Engineer: How does a small helical protein cover a site where aromatic and aliphatic side chains lie among charged and polar groups? It has to bury the greasy surface without stranding the polar atoms. Our target is a eukaryotic phosphoribosyl-AMP cyclohydrolase, possibly one domain of it.

The target sequence is: MEVLFKPTKASEVPIRHDYDQAVSYFVGAAAAGDDIGIKEDKGFAINPWTAVRFENSKTILNADSATAMGEYYFTTLEGTVAKVEYTFQYKRGADGNLKIVVHHSSLPYSP

The starting minibinder, of 69 residues, is: MSKKDLFKLMVLMIAKQFLKDIDKDEELKKNKNYKRWKKLFEKFLKKYKKLKKKYKNYKFIKYLDFKEN

Modelled complex:
Amino acid sequence: MEVLFKPTKASEVPIRHDYDQAVSYFVGAAAAGDDIGIKEDKGFAINPWTAVRFENSKTILNADSATAMGEYYFTTLEGTVAKVEYTFQYKRGADGNLKIVVHHSSLPYSP
Amino acid sequence: MSKKDLFKLMVLMIAKQFLKDIDKDEELKKNKNYKRWKKLFEKFLKKYKKLKKKYKNYKFIKYLDFKEN
Repeated sequence: MEVLFKPTKASEVPIRHDYDQAVSYFVGAAAAGDDIGIKEDKGFAINPWTAVRFENSKTILNADSATAMGEYYFTTLEGTVAKVEYTFQYKRGADGNLKIVVHHSSLPYSP
Repeated sequence: MSKKDLFKLMVLMIAKQFLKDIDKDEELKKNKNYKRWKKLFEKFLKKYKKLKKKYKNYKFIKYLDFKEN
């Protein structure tokens, strides 16, 4: 299945085009396994987040796609908050199932 | 946990947030596609609850449920 996945903490493979590469980022290279693990991936789930808060800016609903852009805020155990910008897009697949096609995260501009 | 199930959980968690956001948006409720997307998201949230229950003992499942309380 095709997806456009761009996380914030990947430099060697910053843009990912399939589910296996997205899974590697989320769970980390070791948990993803030798077949699909990408070495730089330390795993989103290994970093213990205590909260996430969404502040959606806008959602656009078309016949075939649903797109949202906004910010989410991740809180660490130490209380530090990371502000991340998102773009998500879903399509209705041919089988009638929900399919994510865009998951893009970026950091705010930092002068 | 299967690789397909893990990615499906991530997709469905984000879909859960989509539904919350469109339910708050009174202007979006006037959109001709609103009812169709709402039903689609609600349908797939049933799968999310089922899949989350299947894997409830995995440590990182709690991170997928990003503070709704």

Analyst: Structures and outcomes alike are computed, so each verdict rests on a modelled interface rather than a measurement. Each candidate is compared with the parent sequence, the best design so far.

Engineer: What do the binder edits K4Y and L6I do?

Analyst: Both sit in helix 1, where K4 has no steady partner and L6 touches target V27. The candidate is a better predicted binder and becomes the parent sequence. Y4 hydrogen-bonds to target D20 and rests against V23, while I6 keeps V27. Binder K3 also gains a salt bridge to target D35. Tyrosine's ring and hydroxyl plausibly suit this mixed patch, but neither edit is isolated.

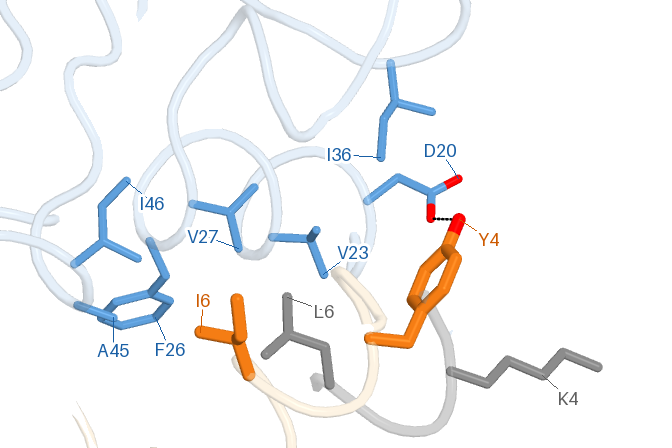
K4Y and L6I near target D20, V23 and V27, with old side chains gray, new ones orange and target residues blue. Only one of the repeated predictions is pictured each time, with dashes for its possible hydrogen bonds; the text goes by what most predictions agree on, which may be fewer bonds.

Engineer: What about K43R in helix 3?

Analyst: K43 only grazes target N97. Predicted binding is about the same, so the edit is not kept. R43 merely brushes target G96, suggesting that neither side chain contributes much.

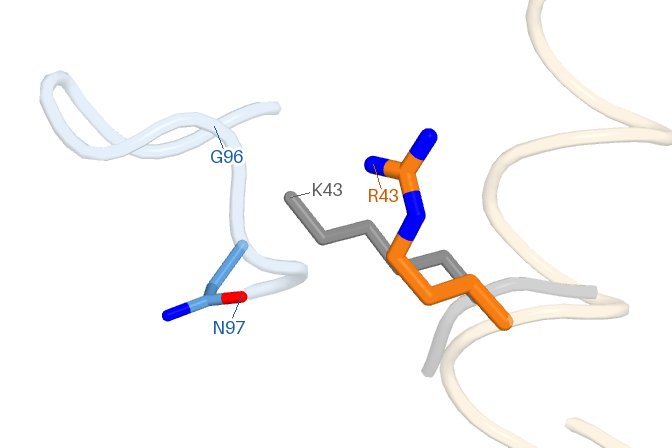
K43R beside target G96 and N97.

Engineer: And F7L together with Y63F?

Analyst: F7, in helix 1, lies against target Y19, A22, V23 and F26. Y63, in helix 4, hydrogen-bonds to the target's A45 backbone and touches W49, T50, A51, V52 and F74. This is neither a better nor a poorer predicted binder, and the parent sequence stands. L7 keeps the same partners, and F63 retains target W49, V52 and F74, which may be enough nonpolar contact.

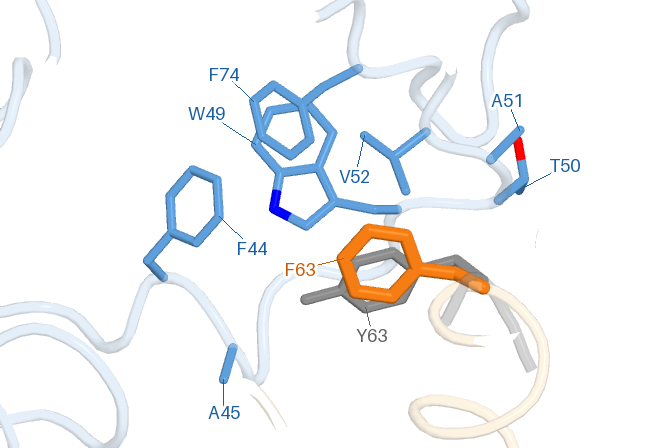
Y63F near target A45, W49, V52 and F74.

Engineer: How does L28Q fare?

Analyst: L28, in helix 2, leans on target T59 and L61. The candidate is a comparable predicted binder and is set aside. Q28 still meets target L61 and hydrogen-bonds to the T59 backbone, perhaps an even trade of packing for a polar contact.

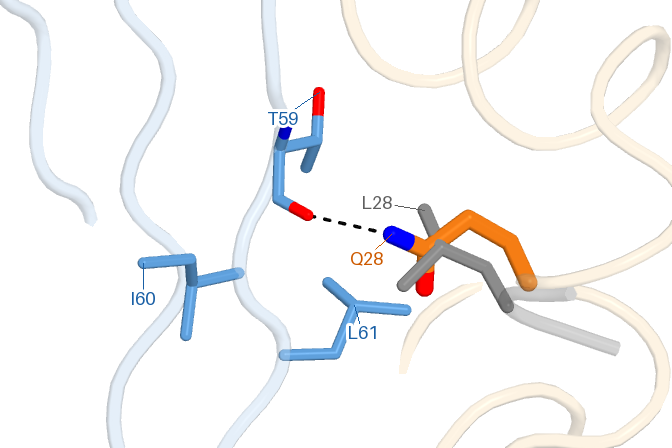
L28Q beside target T59 and L61.

Engineer: What does Y63F do alone?

Analyst: It removes the hydroxyl from the tyrosine that bonds to target A45 and covers the patch around V52. Predicted binding hardly moves, so Y63 stays. F63 touches target A51 and V52 without the hydrogen bond, which therefore seems dispensable.

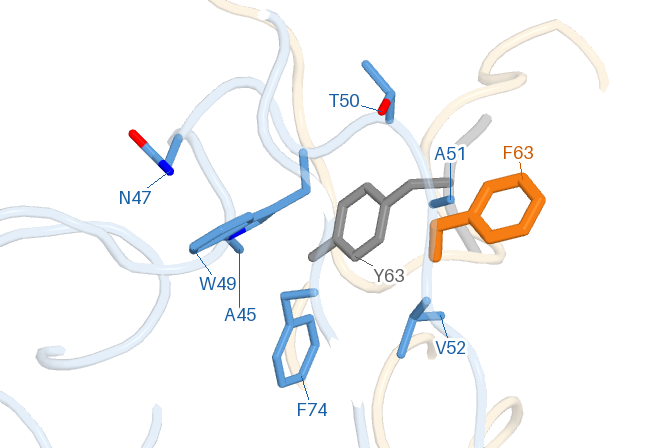
Y63F with target A45, A51 and V52.

Engineer: Suppose we combine F18M and F60I.

Analyst: F18, in helix 1, contacts target T59, L61, A66, T67, A68 and Y90, while F60, in helix 4, skims target A45 and I46. The result is a similar predicted binder, and neither edit is kept. M18 holds target A66, A68 and Y90, and I60 settles against target A45. Methionine may preserve the packing that matters, or the edits may offset each other.

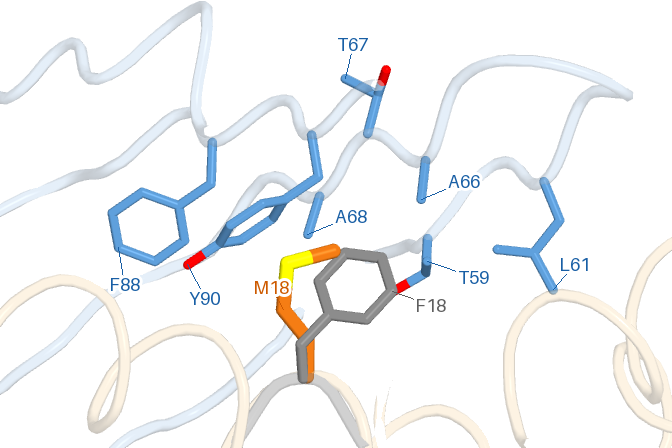
F18M among target T59, A66, A68 and Y90.

Engineer: What about N33D with Y63F?

Analyst: N33, in helix 3, touches target N62, and Y63 lies on the target's W49 and V52 patch. The prediction is essentially unchanged, and the parent sequence stays. D33 keeps target N62 and adds a hydrogen bond to the A63 backbone, while F63 keeps most of its packing. The new bond may do little more than replace one to water.

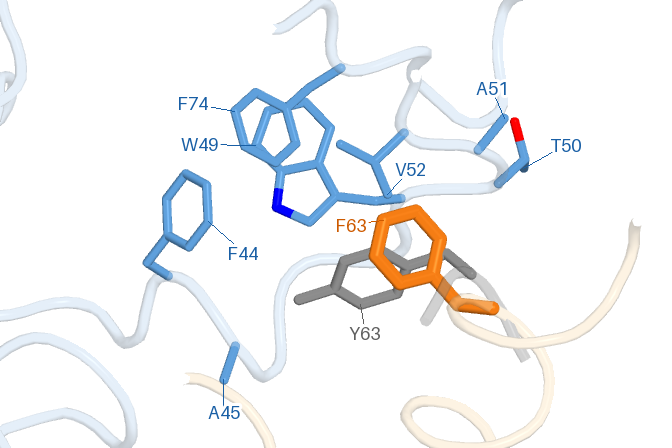
Y63F against target W49, A51, V52 and F74.

Engineer: What happens with D21R and F41K?

Analyst: D21, in helix 1, meets target N56, and F41, in helix 3, sits against target A66, Y90 and L98. This is a far poorer predicted binder and is dropped. Neither new side chain finds a steady partner. The pose shifts, binder A15 loses its backbone hydrogen bond to target Y90, and binder F18 leaves target T67 and A68. Long cationic side chains may fit badly here, but the blame cannot be divided.

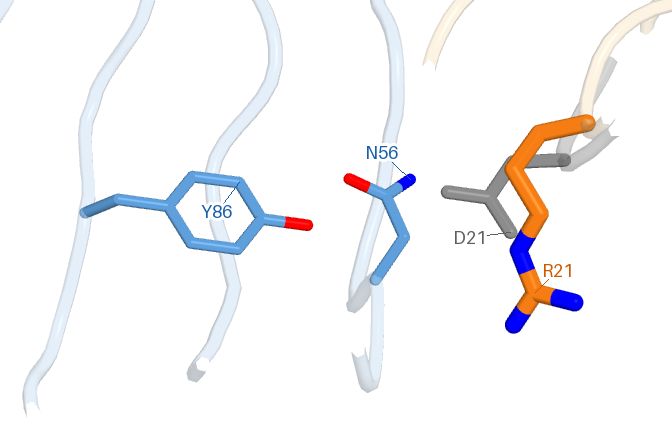
D21R near target N56 and Y86.

Engineer: And D21L by itself?

Analyst: That replaces the aspartate beside target N56 with a nonpolar side chain. It gives a poorer predicted binder, so D21 stays. L21 touches target F54 as well as N56, so added contact is no guarantee of improvement. The position may prefer a short polar or acidic residue.

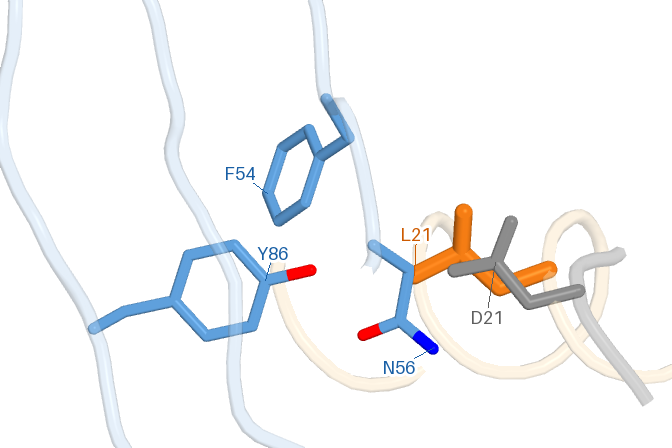
D21L with target F54, N56 and Y86.

Engineer: How about I6L and F41E?

Analyst: I6 touches target V27, and F41 covers target A66, Y90 and L98. Predicted binding is level with the parent sequence, which is retained. L6 reaches target V27 and A45, while E41 has no steady contact. Binder A15 and F18 lose the same contacts as with D21R and F41K, so those losses alone do not explain that large drop. A ring at binder position 41 appears not to be essential.

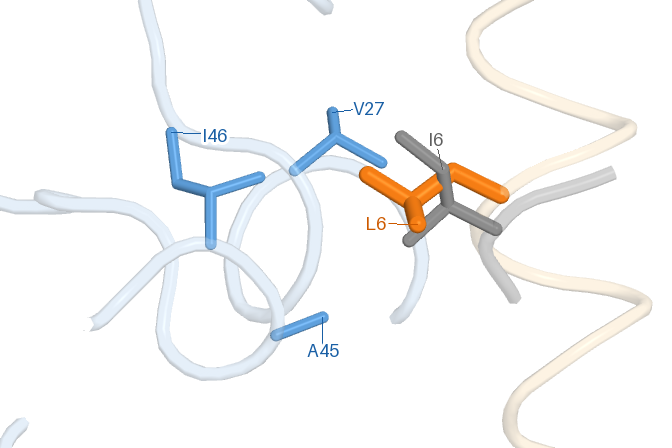
I6L near target V27, A45 and I46.

Engineer: What does F66L do?

Analyst: F66, in a loop near the binder's end, rests on target V52 and F54. The candidate is an equivalent predicted binder and is not carried forward. L66 makes no lasting contact, suggesting that this loop position adds little.

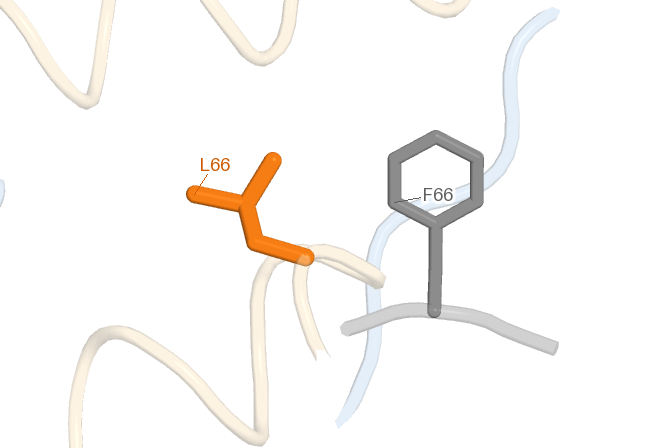
F66L, with the old binder laid onto the new pose and no target residue near enough to draw.

Engineer: And Y63W?

Analyst: Y63 bonds to the target's A45 backbone and spans W49 through V52, plus F74. No real change in predicted binding follows, and tyrosine stays. W63 spreads over target F44, A45, W49, T50, V52 and F74. This patch seems to accept different aromatic rings without rewarding size.

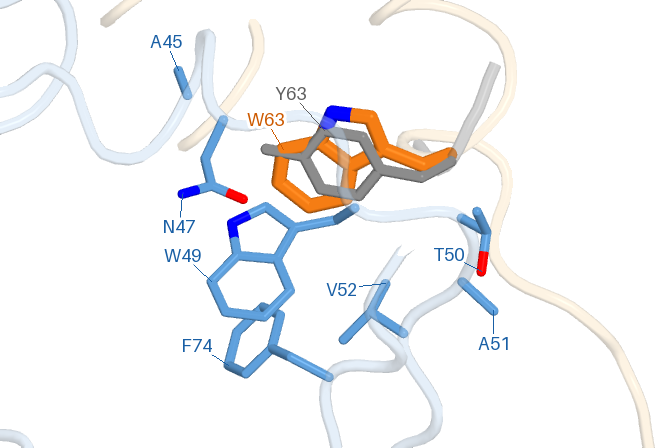
Y63W beside target A45, W49, V52 and F74.

Engineer: What comes of Q17L with F44L?

Analyst: Q17, in helix 1, touches target F54, and the binder's F44, in helix 3, touches target L98. Together the edits make a poorer predicted binder and are discarded. Each leucine keeps its predecessor's partner, although binder F18 loses target T67. The contacts do not clearly explain the decline or say which edit causes it.

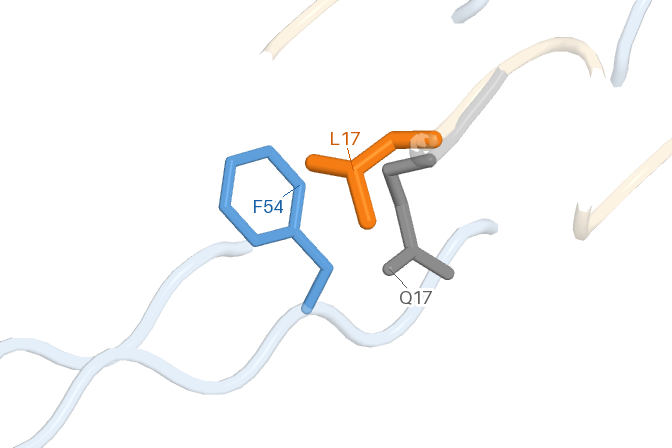
Q17L next to target F54.

Engineer: What about F44Y with Y63F?

Analyst: Binder F44 lies on target L98, and Y63 has its bond to target A45 and its packing around V52. The pair is about as good a predicted binder as the parent sequence, which stands. Y44 simply touches target L98, and F63 keeps target W49, V52 and F74. The added hydroxyl finds no target partner in this model, which may be why nothing is gained.

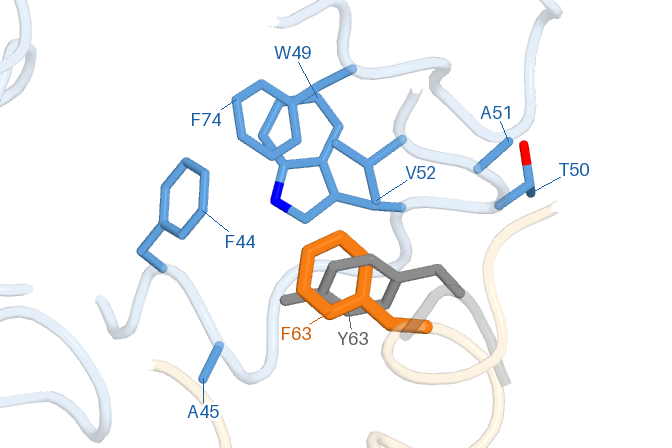
Y63F near target W49, V52 and F74.

Engineer: How does L40N turn out?

Analyst: L40, in helix 3, contacts target R92 and L98. Predicted binding holds steady, and leucine is retained. N40 meets the same residues, so a side chain of similar size may suffice even when polar.

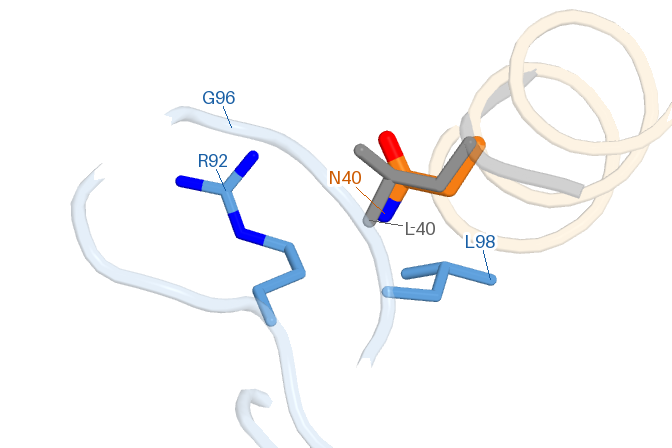
L40N with target R92, G96 and L98.

Engineer: And M10F with V11Y?

Analyst: In helix 1, M10 touches target F26 and A45, and V11 touches target Y90 and I100. A better predicted binder results, and both edits enter the parent sequence. F10 meets target F26, F44 and H103. Y11 lies against target F26, I100 and H103, hydrogen-bonding to H103 and, through its backbone, to Y90. The larger rings probably fill this aromatic region more fully, though the credit belongs to the pair.

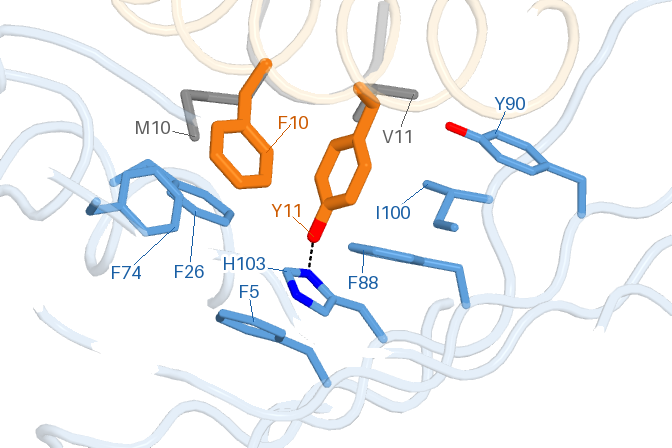
M10F and V11Y among target F26, Y90, I100 and H103.

Engineer: What does F44Y do on this parent sequence?

Analyst: Binder F44 still rests on target L98. The candidate is a better predicted binder, and the edit is carried forward. Y44 touches target N97 and L98, hydrogen-bonding to N97 and to the L98 backbone. Those bonds likely explain the gain, since they are absent when F44Y accompanies Y63F on the earlier parent sequence. The hydroxyl's value seems to depend on the rest of the binder.

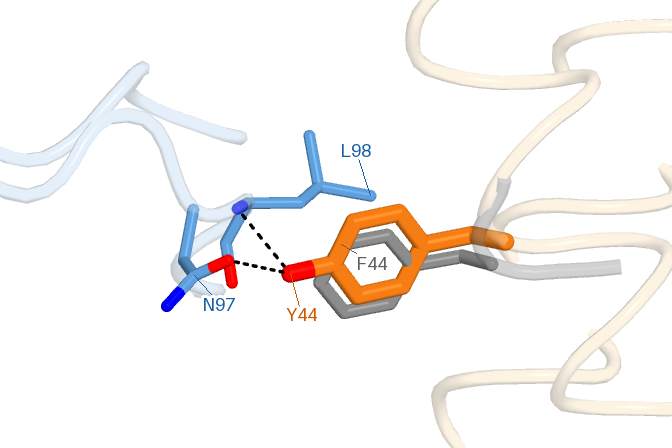
F44Y beside target N97 and L98.

Engineer: What about F7L with Q17N?

Analyst: F7 contacts target Y19, A22, V23 and F26, and Q17 contacts target F54. This candidate is a poorer predicted binder and is not kept. Both new residues retain those partners, but binder Y11 loses target F26 and binder F18 loses target F88. F7L is tolerated alongside Y63F, so suspicion falls on shortening Q17, although the parent sequence differs and neither edit is isolated.

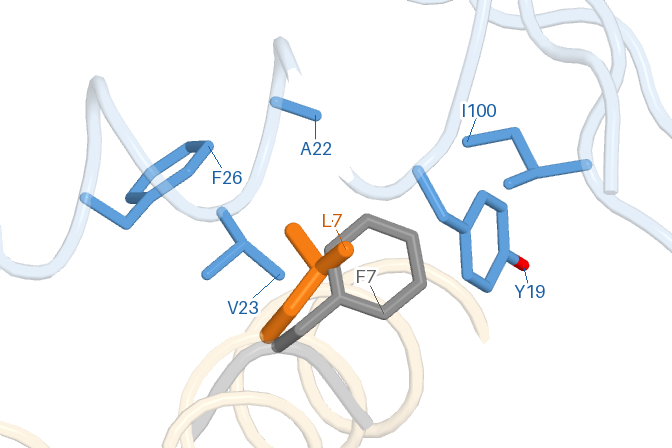
F7L near target Y19, A22, V23 and F26.

Engineer: Which design is best overall?

Analyst: The one carrying K4Y, L6I, M10F, V11Y and F44Y. It is a far better predicted binder than the start, with a confidently modelled interface.

Its sequence is: MSKYDIFKLFYLMIAKQFLKDIDKDEELKKNKNYKRWKKLFEKYLKKYKKLKKKYKNYKFIKYLDFKEN

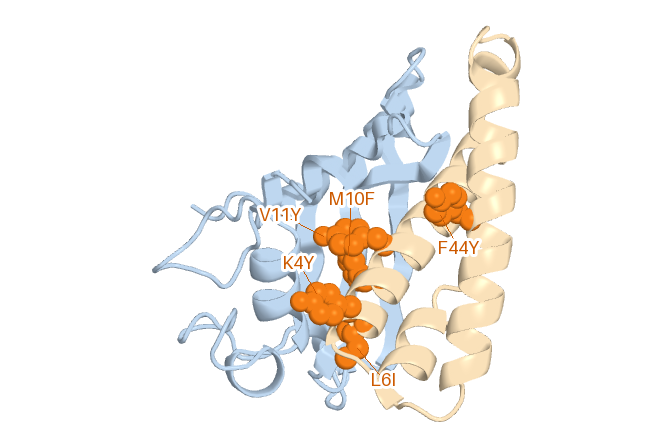
The final complex, with the target pale blue, the binder pale orange and side chains that differ from the start as orange spheres.

Engineer: So what does this target want from a binder?

Analyst: The predictions favor aromatic side chains whose polar groups find partners. On helix 1, that means F10 and Y11 together at target F26 and H103, and Y4 at target D20, accompanied by an aliphatic residue at binder position 6. On helix 3, it means Y44 bonding to target N97 and L98. Binder F7, I14, F18 and W37 supply broad hydrophobic contact, though I14 and W37 are never varied. Binder position 63 accepts phenylalanine, tyrosine or tryptophan, and positions 28, 33, 40, 43 and 66 tolerate the edits tried.

The predictions also favor keeping the binder's polar D21 beside target N56 and, less certainly, its Q17 beside target F54. They argue against leucine at binder position 21, positive charges at 21 and 41 together, and the pairings of Q17L with F44L and Q17N with F7L.